The target is a DUF3299 domain-containing protein from Sphingomonadaceae. Its site combines a loop rich in prolines and hydrophobic residues with neighbouring strands that carry both nonpolar and polar side chains.

Target sequence: MAVAVLIAPAAVAQRPDNLKPSESVWKPAAAPPGGISWTVLESTKEIQRRQTGTIYSKPAFSQKVKALKGKRIKVSGYVMPLQNSPRQTHFVLLAYPPDCPFHLNPAPNQFIEIRTNSPIAVRSGVQSFEGRLILSGEDESGIFYQMQESREI

Starting binder, a helical miniprotein of 89 residues: MSEEELRELLRELTGASDEEIEEYIEYLRENREPYRRWRRGEISYLEYIKAVPRMGGESVITRRVEDGLVSPPDAEELREAILRYMEEQ

The predicted pose of the binder on its target:
């Protein structure tokens, strides 16, 4: 009898949040075989300055991270899409699940901006990638890590 | 979920002091509107994470959970309550 008008919600950036058991929420994604752990990437220190409630960051890259500059690395994490599409060529890879309440705003040593040559599908849980590591953020962009020419592995 | 209900849940499940809990609530409060804007598609994820103060590894509440002082079921209860607070309204 009643006709329900279903109004589709406005397009929202997909949050991959179907986590395995709750204990994984508070640990970073494990490194892939032969890959780099977030322990290594988090060894970069964040040098912060605060201005009117805004935090600006510069990296102090560790020697372990500097040794990786320009090399192809393998890394695992949680895909956060930047494009309004089920397939992505530009996204953020997070160390922690995007719905971890203690990492809702990840530090710049806890994510990588990734660009792939071919589109990838966003899936729940951990996904792994190989690509060329670029170190950035001296200009206070807030992006310490980028991976270019990347592919899902 | 109200802020007061969340404070009590944090106290009960983490054992943190009132000062530590208020610091975390303040962090959530400051993140709340930028988080909602991202969830509504009004800003990109990169714009969201650049817009707000971060609670780094210095939070006692974060450390209690990461160090295993909060059981997994309790940590999941906290997660659900916190996300509900962030998304309500």
């Amino acid at each position: 009898m009643a006709v329900a008008v279903l109004i589709a919600p406005a397009a929202v950036a997909q949050r991959p949040d179907n986590l395995k058991p709750s204990e994984s929420v508070w640990k970073p994604a494990a490194a892939p075989p032969g890959g780099i752990s977030w322990t290594v990437l988090e060894s970069t220190k964040e040098i912060q300055r605060r201005q009117t409630g805004t935090i600006y960051s510069k990296p102090a890259f560790s020697q372990k991270v500097k040794a990786l500059k320009g090399k192809r690395i393998k890394v695992s994490g949680y895909v956060m899409p930047l494009q309004n599409s089920p397939r992505q060529t530009h996204f953020v890879l997070l160390a922690y699940p995007p719905d971890c309440p203690f990492h809702l705003n990840p530090a710049p040593n806890q994510f990588i901006e990734i660009r792939t040559n071919s589109p990838i599908a966003v899936r729940s849980g951990v996904q792994s990638f190989e690509g060329r590591l670029i170190l950035s953020g001296e200009d206070e962009s807030g992006i310490f890590y980028q991976m270019q020419e990347s592919r899902e592995i | 979920m109200s802020e007061e209900e969340l404070r009590e849940l944090l106290r009960e499940l983490t054992g943190a002091s009132d000062e530590e809990i208020e610091e975390y609530i303040e962090y959530l409060r400051e993140n709340r509107e930028p988080y909602r804007r991202w969830r509504r598609g009004e800003i990109s994820y990169l714009e969201y994470i650049k817009a707000v103060p971060r609670m780094g590894g210095e939070s006692v509440i974060t450390r209690r959970v990461e160090d295993g002082l909060v059981s997994p079921p309790d940590a999941e209860e906290l997660r659900e309550a916190i996300l509900r607070y962030m998304e309500e309204q």

Every structure here is computed, and every binding outcome is a prediction drawn from the modelled interface rather than a measurement. Swaps are made in the baseline, the best design so far. Residues are the binder's unless called the target's.

Were the binder to carry A75W+R79F, how would it fare? Both positions, in helix 5, touch target W26, and R79 also meets target P101 and forms a salt bridge with target D99. Predicted binding is about on par, so the baseline stays. W75 adds target P21, while F79 gives up the salt bridge and lies against target L19, V25, C100, P101 and F102. New nonpolar contact may roughly repay the lost charge pair.

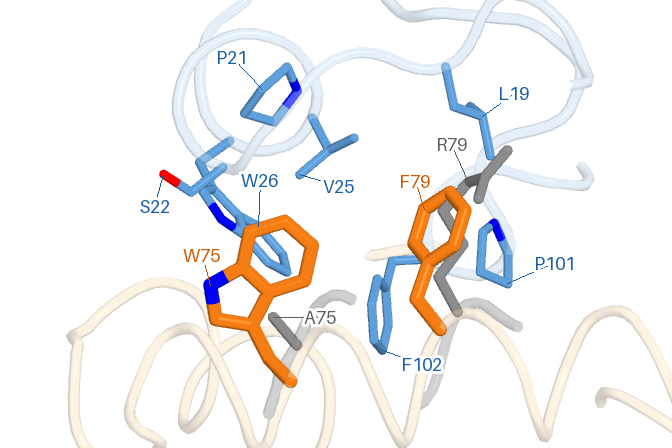
R79F and A75W, with old side chains gray and new ones orange, beside target W26, P101, F102 and their neighbours in blue. Here and below, any dashes link polar atoms that lie close in one sampled model; the text counts only contacts that most of the models share.

Is I49F+E76L+I82W a stronger binder? I49 rests on target P106 and F111, I82 rests on target P101 and F102, and E76 has no lasting partner. No, it is predicted to be far weaker. The model cannot place it reliably, so contacts offer no explanation, though the aromatic rings may be too bulky for spaces that fit isoleucine.

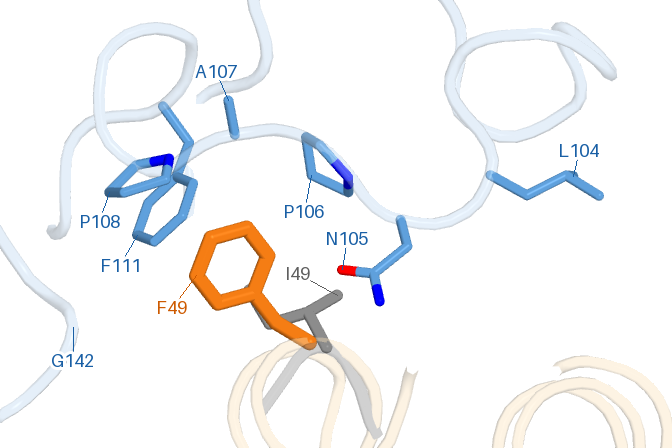
I49F, laid onto the earlier design's pose, near target P106 and F111.

Does Y35R+R40K promote or disrupt association? In helix 2, Y35 hydrogen-bonds to target R15, while R40 makes no regular contact. Predicted association improves, and this design becomes the baseline. The binder shifts, R35 lies against target L104, and Y27 gains hydrogen bonds to the backbone of target P101 and F102. K40 stays uninvolved, making position 35 the likelier cause, although neither swap is tested alone.

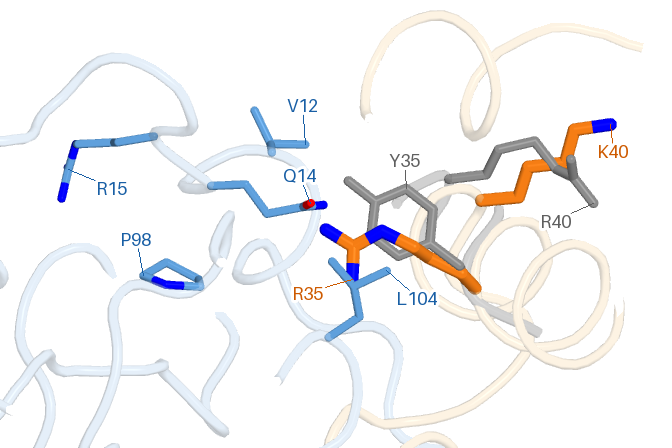
Y35R and R40K, with target R15, P98 and L104.

What does R54N+I61L do to affinity? R54, in a loop, forms a salt bridge with target E46 and touches target N105, A107 and P108; I61, in helix 4, meets target F102. The pair raises predicted affinity and is carried forward. N54 hydrogen-bonds to target E46, L61 stays on target F102, and Y27 moves its hydrogen bonds to target N105. A compact amide may fit here better than arginine, though the leucine could also contribute.

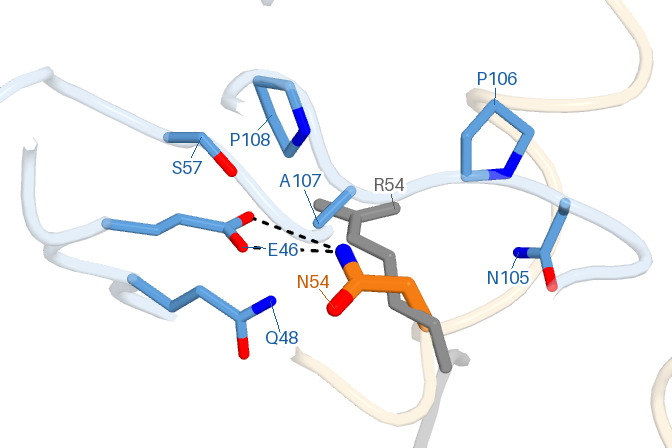
R54N, with target E46, N105 and A107.

How does Y24I+N31T+G56S look for binding? Y24 hydrogen-bonds to the backbone of target P101 and touches target F102. N31 touches target L104 and bonds to target N105, while G56 grazes the same target loop. Predicted binding deteriorates, and the baseline stands. I24 and S56 have no lasting partners, and T31 only brushes target L104. Helix 2 probably loses some of its hold on that loop.

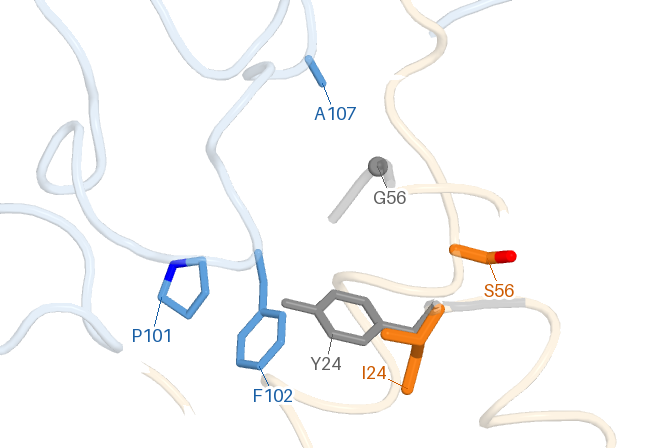
Y24I and G56S, with target P101, F102 and A107.

Is Y24F+R35M a weaker or stronger partner? In the baseline, Y24 and R35 hydrogen-bond to the target backbone at P101 and L104, respectively. Weaker, the prediction suggests, so it is set aside. F24 still touches target F102 and M35 target L104, but both bonds vanish, as do those from Y27 and N31 to target N105. Losing these polar links together may be the cost.

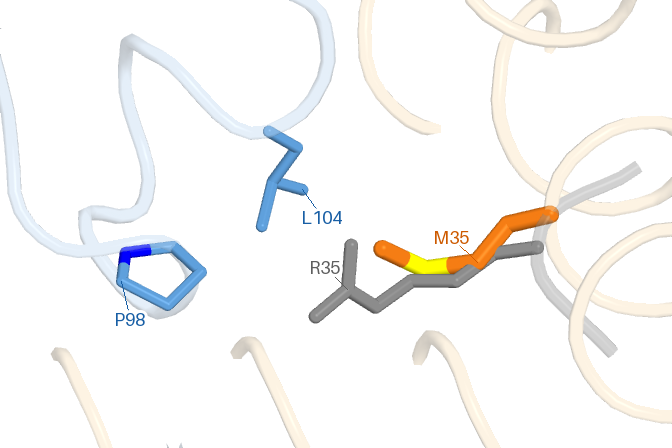
R35M, with target P98 and L104.

Were the binder to carry R35Y+Y45L+N54R, how would it compare? R35 bonds to target L104 and N54 to target E46, while Y45, in helix 3, covers target M80, V92 and L94. It is predicted to fare worse than the baseline. Y35 lacks the backbone bond, L45 trades target L94 for target P106 and F111, and R54 regains its salt bridge. That charge pair apparently cannot offset the other changes, whose separate effects are unknown.

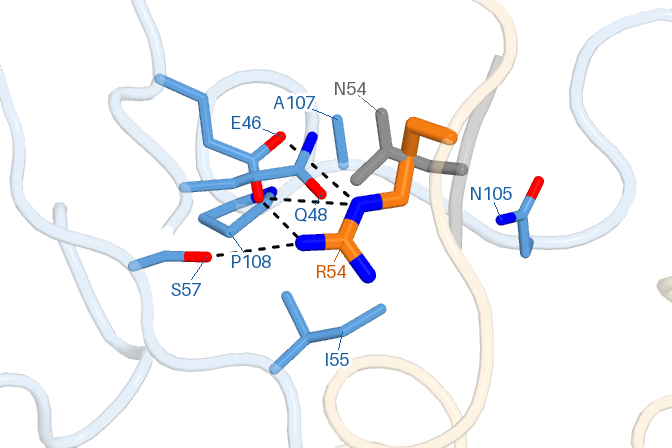
N54R, with target E46, S57, N105 and A107.

Is Y45H+E76R a stronger binder? Y45 sits on the target's hydrophobic strand patch, and E76 has no steady partner. No, computed binding is far weaker. H45 touches target M80, V92 and F111 but leaves target L94, and R76 merely grazes target P21. The smaller, more polar histidine probably suits this greasy surface poorly.

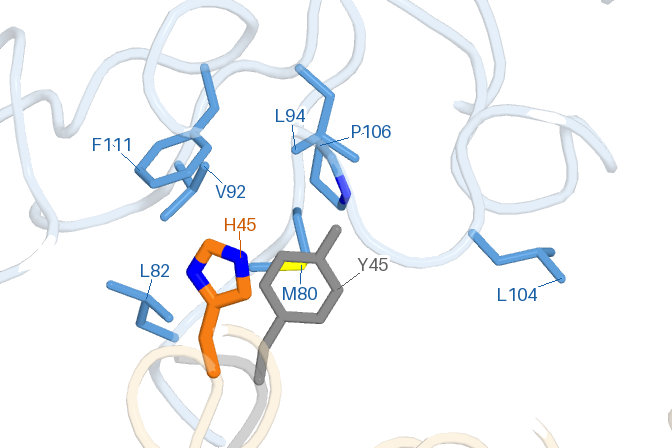
Y45H, with target M80, V92, L94 and F111.

Does R35W+R39S+L46N promote or disrupt association? R35 bonds to target L104, R39 makes no lasting contact, and L46, in helix 3, rests on target L82. Predicted association is badly disrupted. The binder shifts, W35 meets target R15 and L104, S39 skims the area around target R15, and N46 hardly reaches target V92 and E113. An amide is plausibly a poor substitute for leucine on a nonpolar patch, though the other swaps may share the blame.

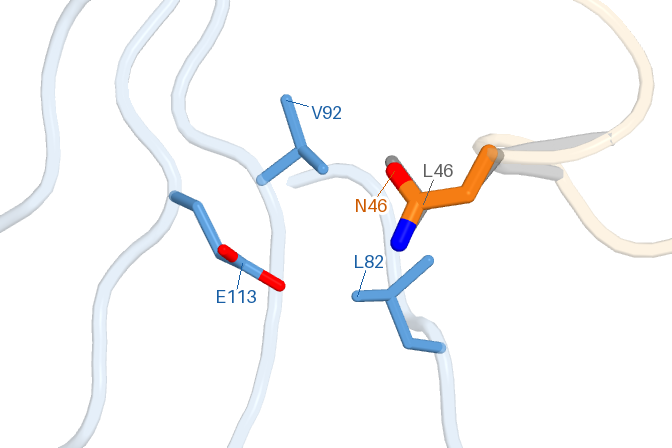
L46N, with target L82, V92 and E113.

What does Y27F+K40R do to affinity? Y27, in helix 2, hydrogen-bonds to target L104 and N105, whereas K40 has no regular partner. It reduces predicted affinity. F27 only brushes the target loop, R40 remains uninvolved, and N31 loses target L104 and N105. Removing the hydroxyl may leave a bulky ring with nothing to anchor it.

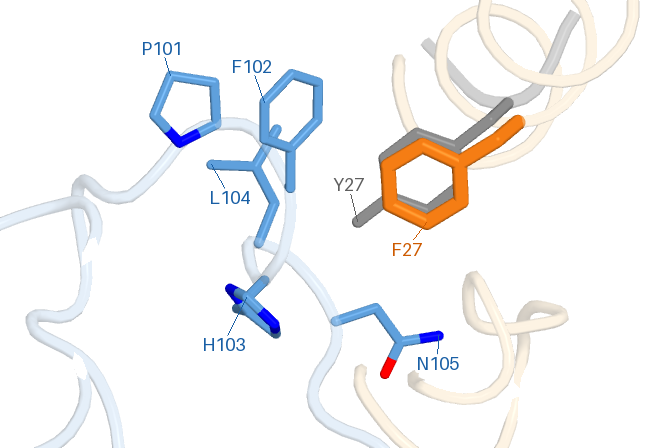
Y27F, beside the target loop from P101 to N105.

How does L28D+N54V+R79M look for binding? L28 grazes target P101 and L104, N54 bonds to target E46, and R79 pairs with target D99 while touching target V25, W26 and P101. Predicted binding deteriorates sharply. In a shifted pose, D28 and V54 lack steady contacts, and M79 keeps only target V25 and P101. Leaving both target acids without these partners is a likely cost, as is placing a charge near a hydrophobic loop.

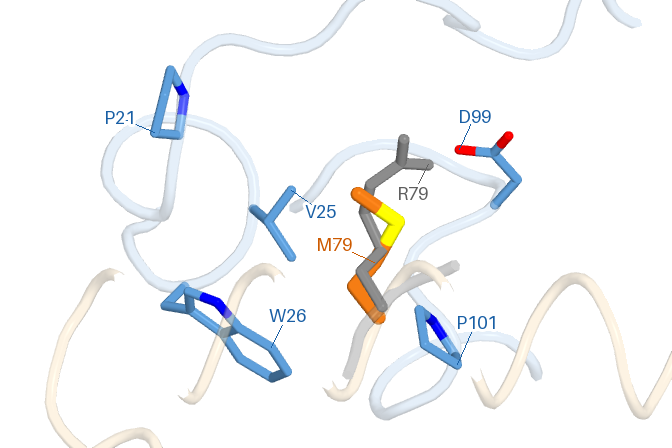
R79M, with target V25, W26, D99 and P101.

Is Y45D+E66A a weaker or stronger partner? Y45 covers target M80, V92 and L94; E66, in helix 4, touches target W26 and bonds to target Y96. Far weaker, by prediction. No reliable bound arrangement emerges, so contacts cannot say why. Burying aspartate on a nonpolar patch should be costly, and alanine cannot keep the hydrogen bond.

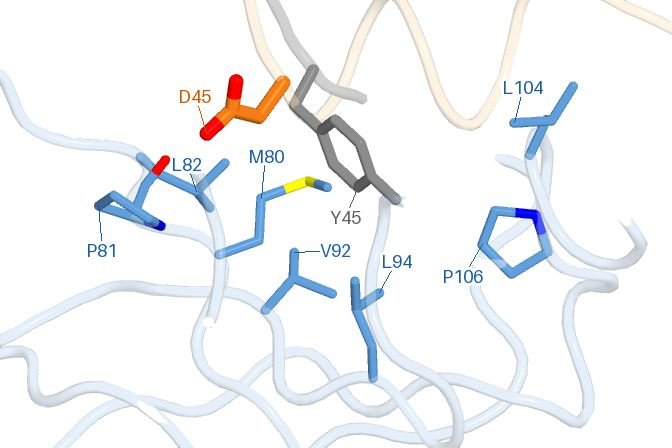
Y45D, with target M80, V92 and L94.

Were the binder to carry I49L+N54Y, how would it fare? I49 sits against target N105, P106 and F111, while N54 bonds to target E46 and touches target A107. It is predicted to fare far worse. L49 loses target N105, and K50 loses its bond to the backbone of target S141, yet Y54 keeps its hydrogen bond and touches more of the target loop. These contacts do not explain so large a drop, though crowding is possible.

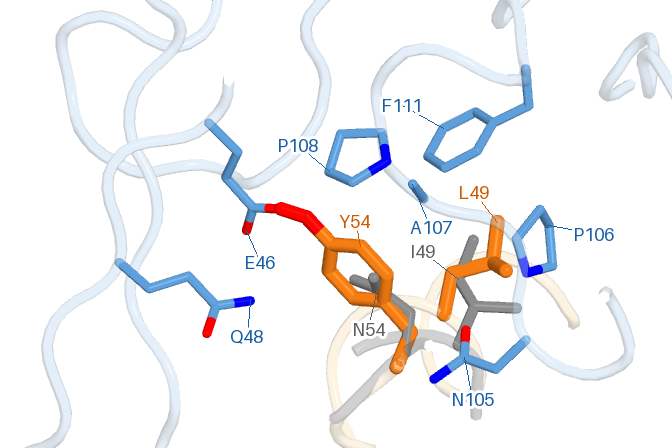
N54Y and I49L, with target E46, N105, P106 and F111.

Is Y24F+Y27V+A75L a stronger binder? Y24 bonds to target P101, Y27 bonds to target L104 and N105, and A75 touches target W26. Yes, it is predicted to be stronger, and it becomes the baseline. F24 keeps target F102, V27 has no steady contact, and L75 spans target W26 and F102. The binder shifts, bringing N54 against target N105 and P106, while R35 and Y48 lose their bonds to the target backbone. Better nonpolar fit may outweigh the lost hydrogen bonds. Y24F also appears in an earlier losing design, so the credit belongs to the combination.

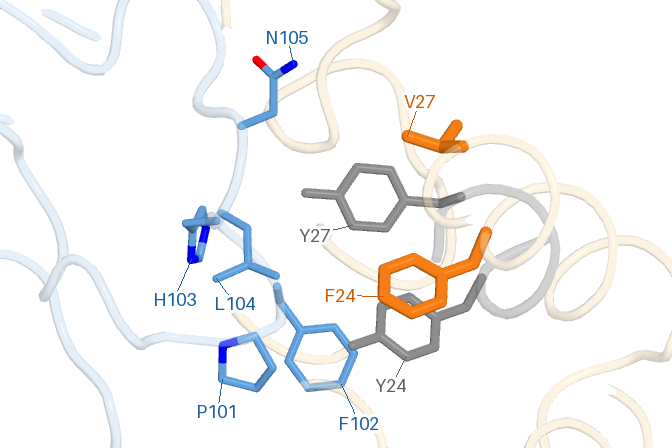
Y27V and Y24F, beside the target loop from P101 to N105.

Does P72S+M86W promote or disrupt association? In helix 5, P72 rests on target S22 and E23, and M86 on target L104. Predicted association is severely disrupted, and the baseline stays. S72 loses the proline's contacts, while W86 remains on target L104 and R35 leaves it. Proline may help seat the helix, and tryptophan may crowd its neighbours.

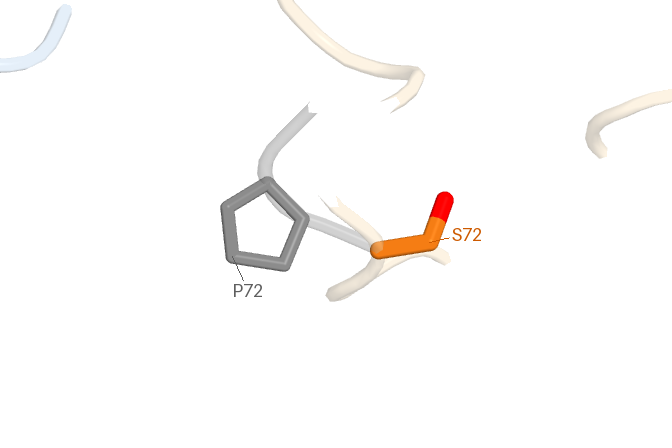
P72S, with the old binder laid onto the new pose and no target residue near enough to draw.

The best design overall carries Y24F+Y27V+Y35R+R40K+R54N+I61L+A75L. Its interface is modelled with confidence, and it is predicted to bind far better than the start.

Final sequence: MSEEELRELLRELTGASDEEIEEFIEVLRENREPRRRWRKGEISYLEYIKAVPNMGGESVLTRRVEDGLVSPPDLEELREAILRYMEEQ

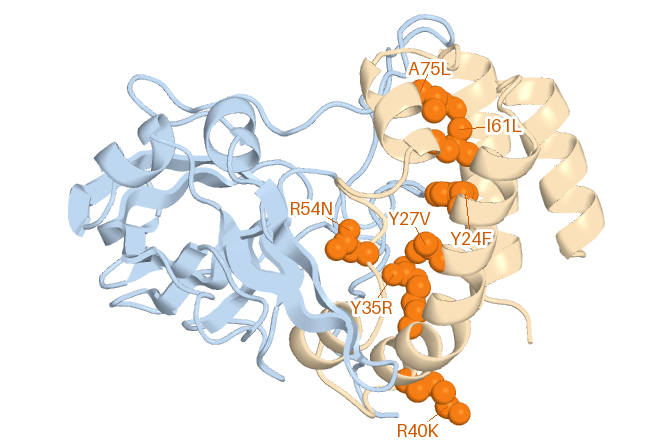
The final complex, with the target pale blue, the binder pale orange and side chains that differ from the start as orange spheres.

The predictions favor a binder that wraps the target's P101–L104 loop in nonpolar side chains. F24, L61, V65, L75, L78 and I82 surround target F102, while L83, M86 and the long side chain of R35 meet target L104. On the target's strands, they favor a large aromatic at Y45 and aliphatic residues at L46 and I49. Around these patches, compact N54 bonds to target E46, N31 and the binder's loop backbone bond to target N105, R79 pairs with target D99, and P72 rests on target S22 and E23.

Because the swaps come in groups, what to avoid is less certain. The predictions disfavor designs with smaller or more polar residues at 45, a polar residue at 46, a reshaped 49, arginine, valine or tyrosine at 54, serine at 72, or tryptophan at 35, 82 or 86. Hydrogen bonds from 24 and 27 appear dispensable, but here only in a design that also gains nonpolar contact elsewhere.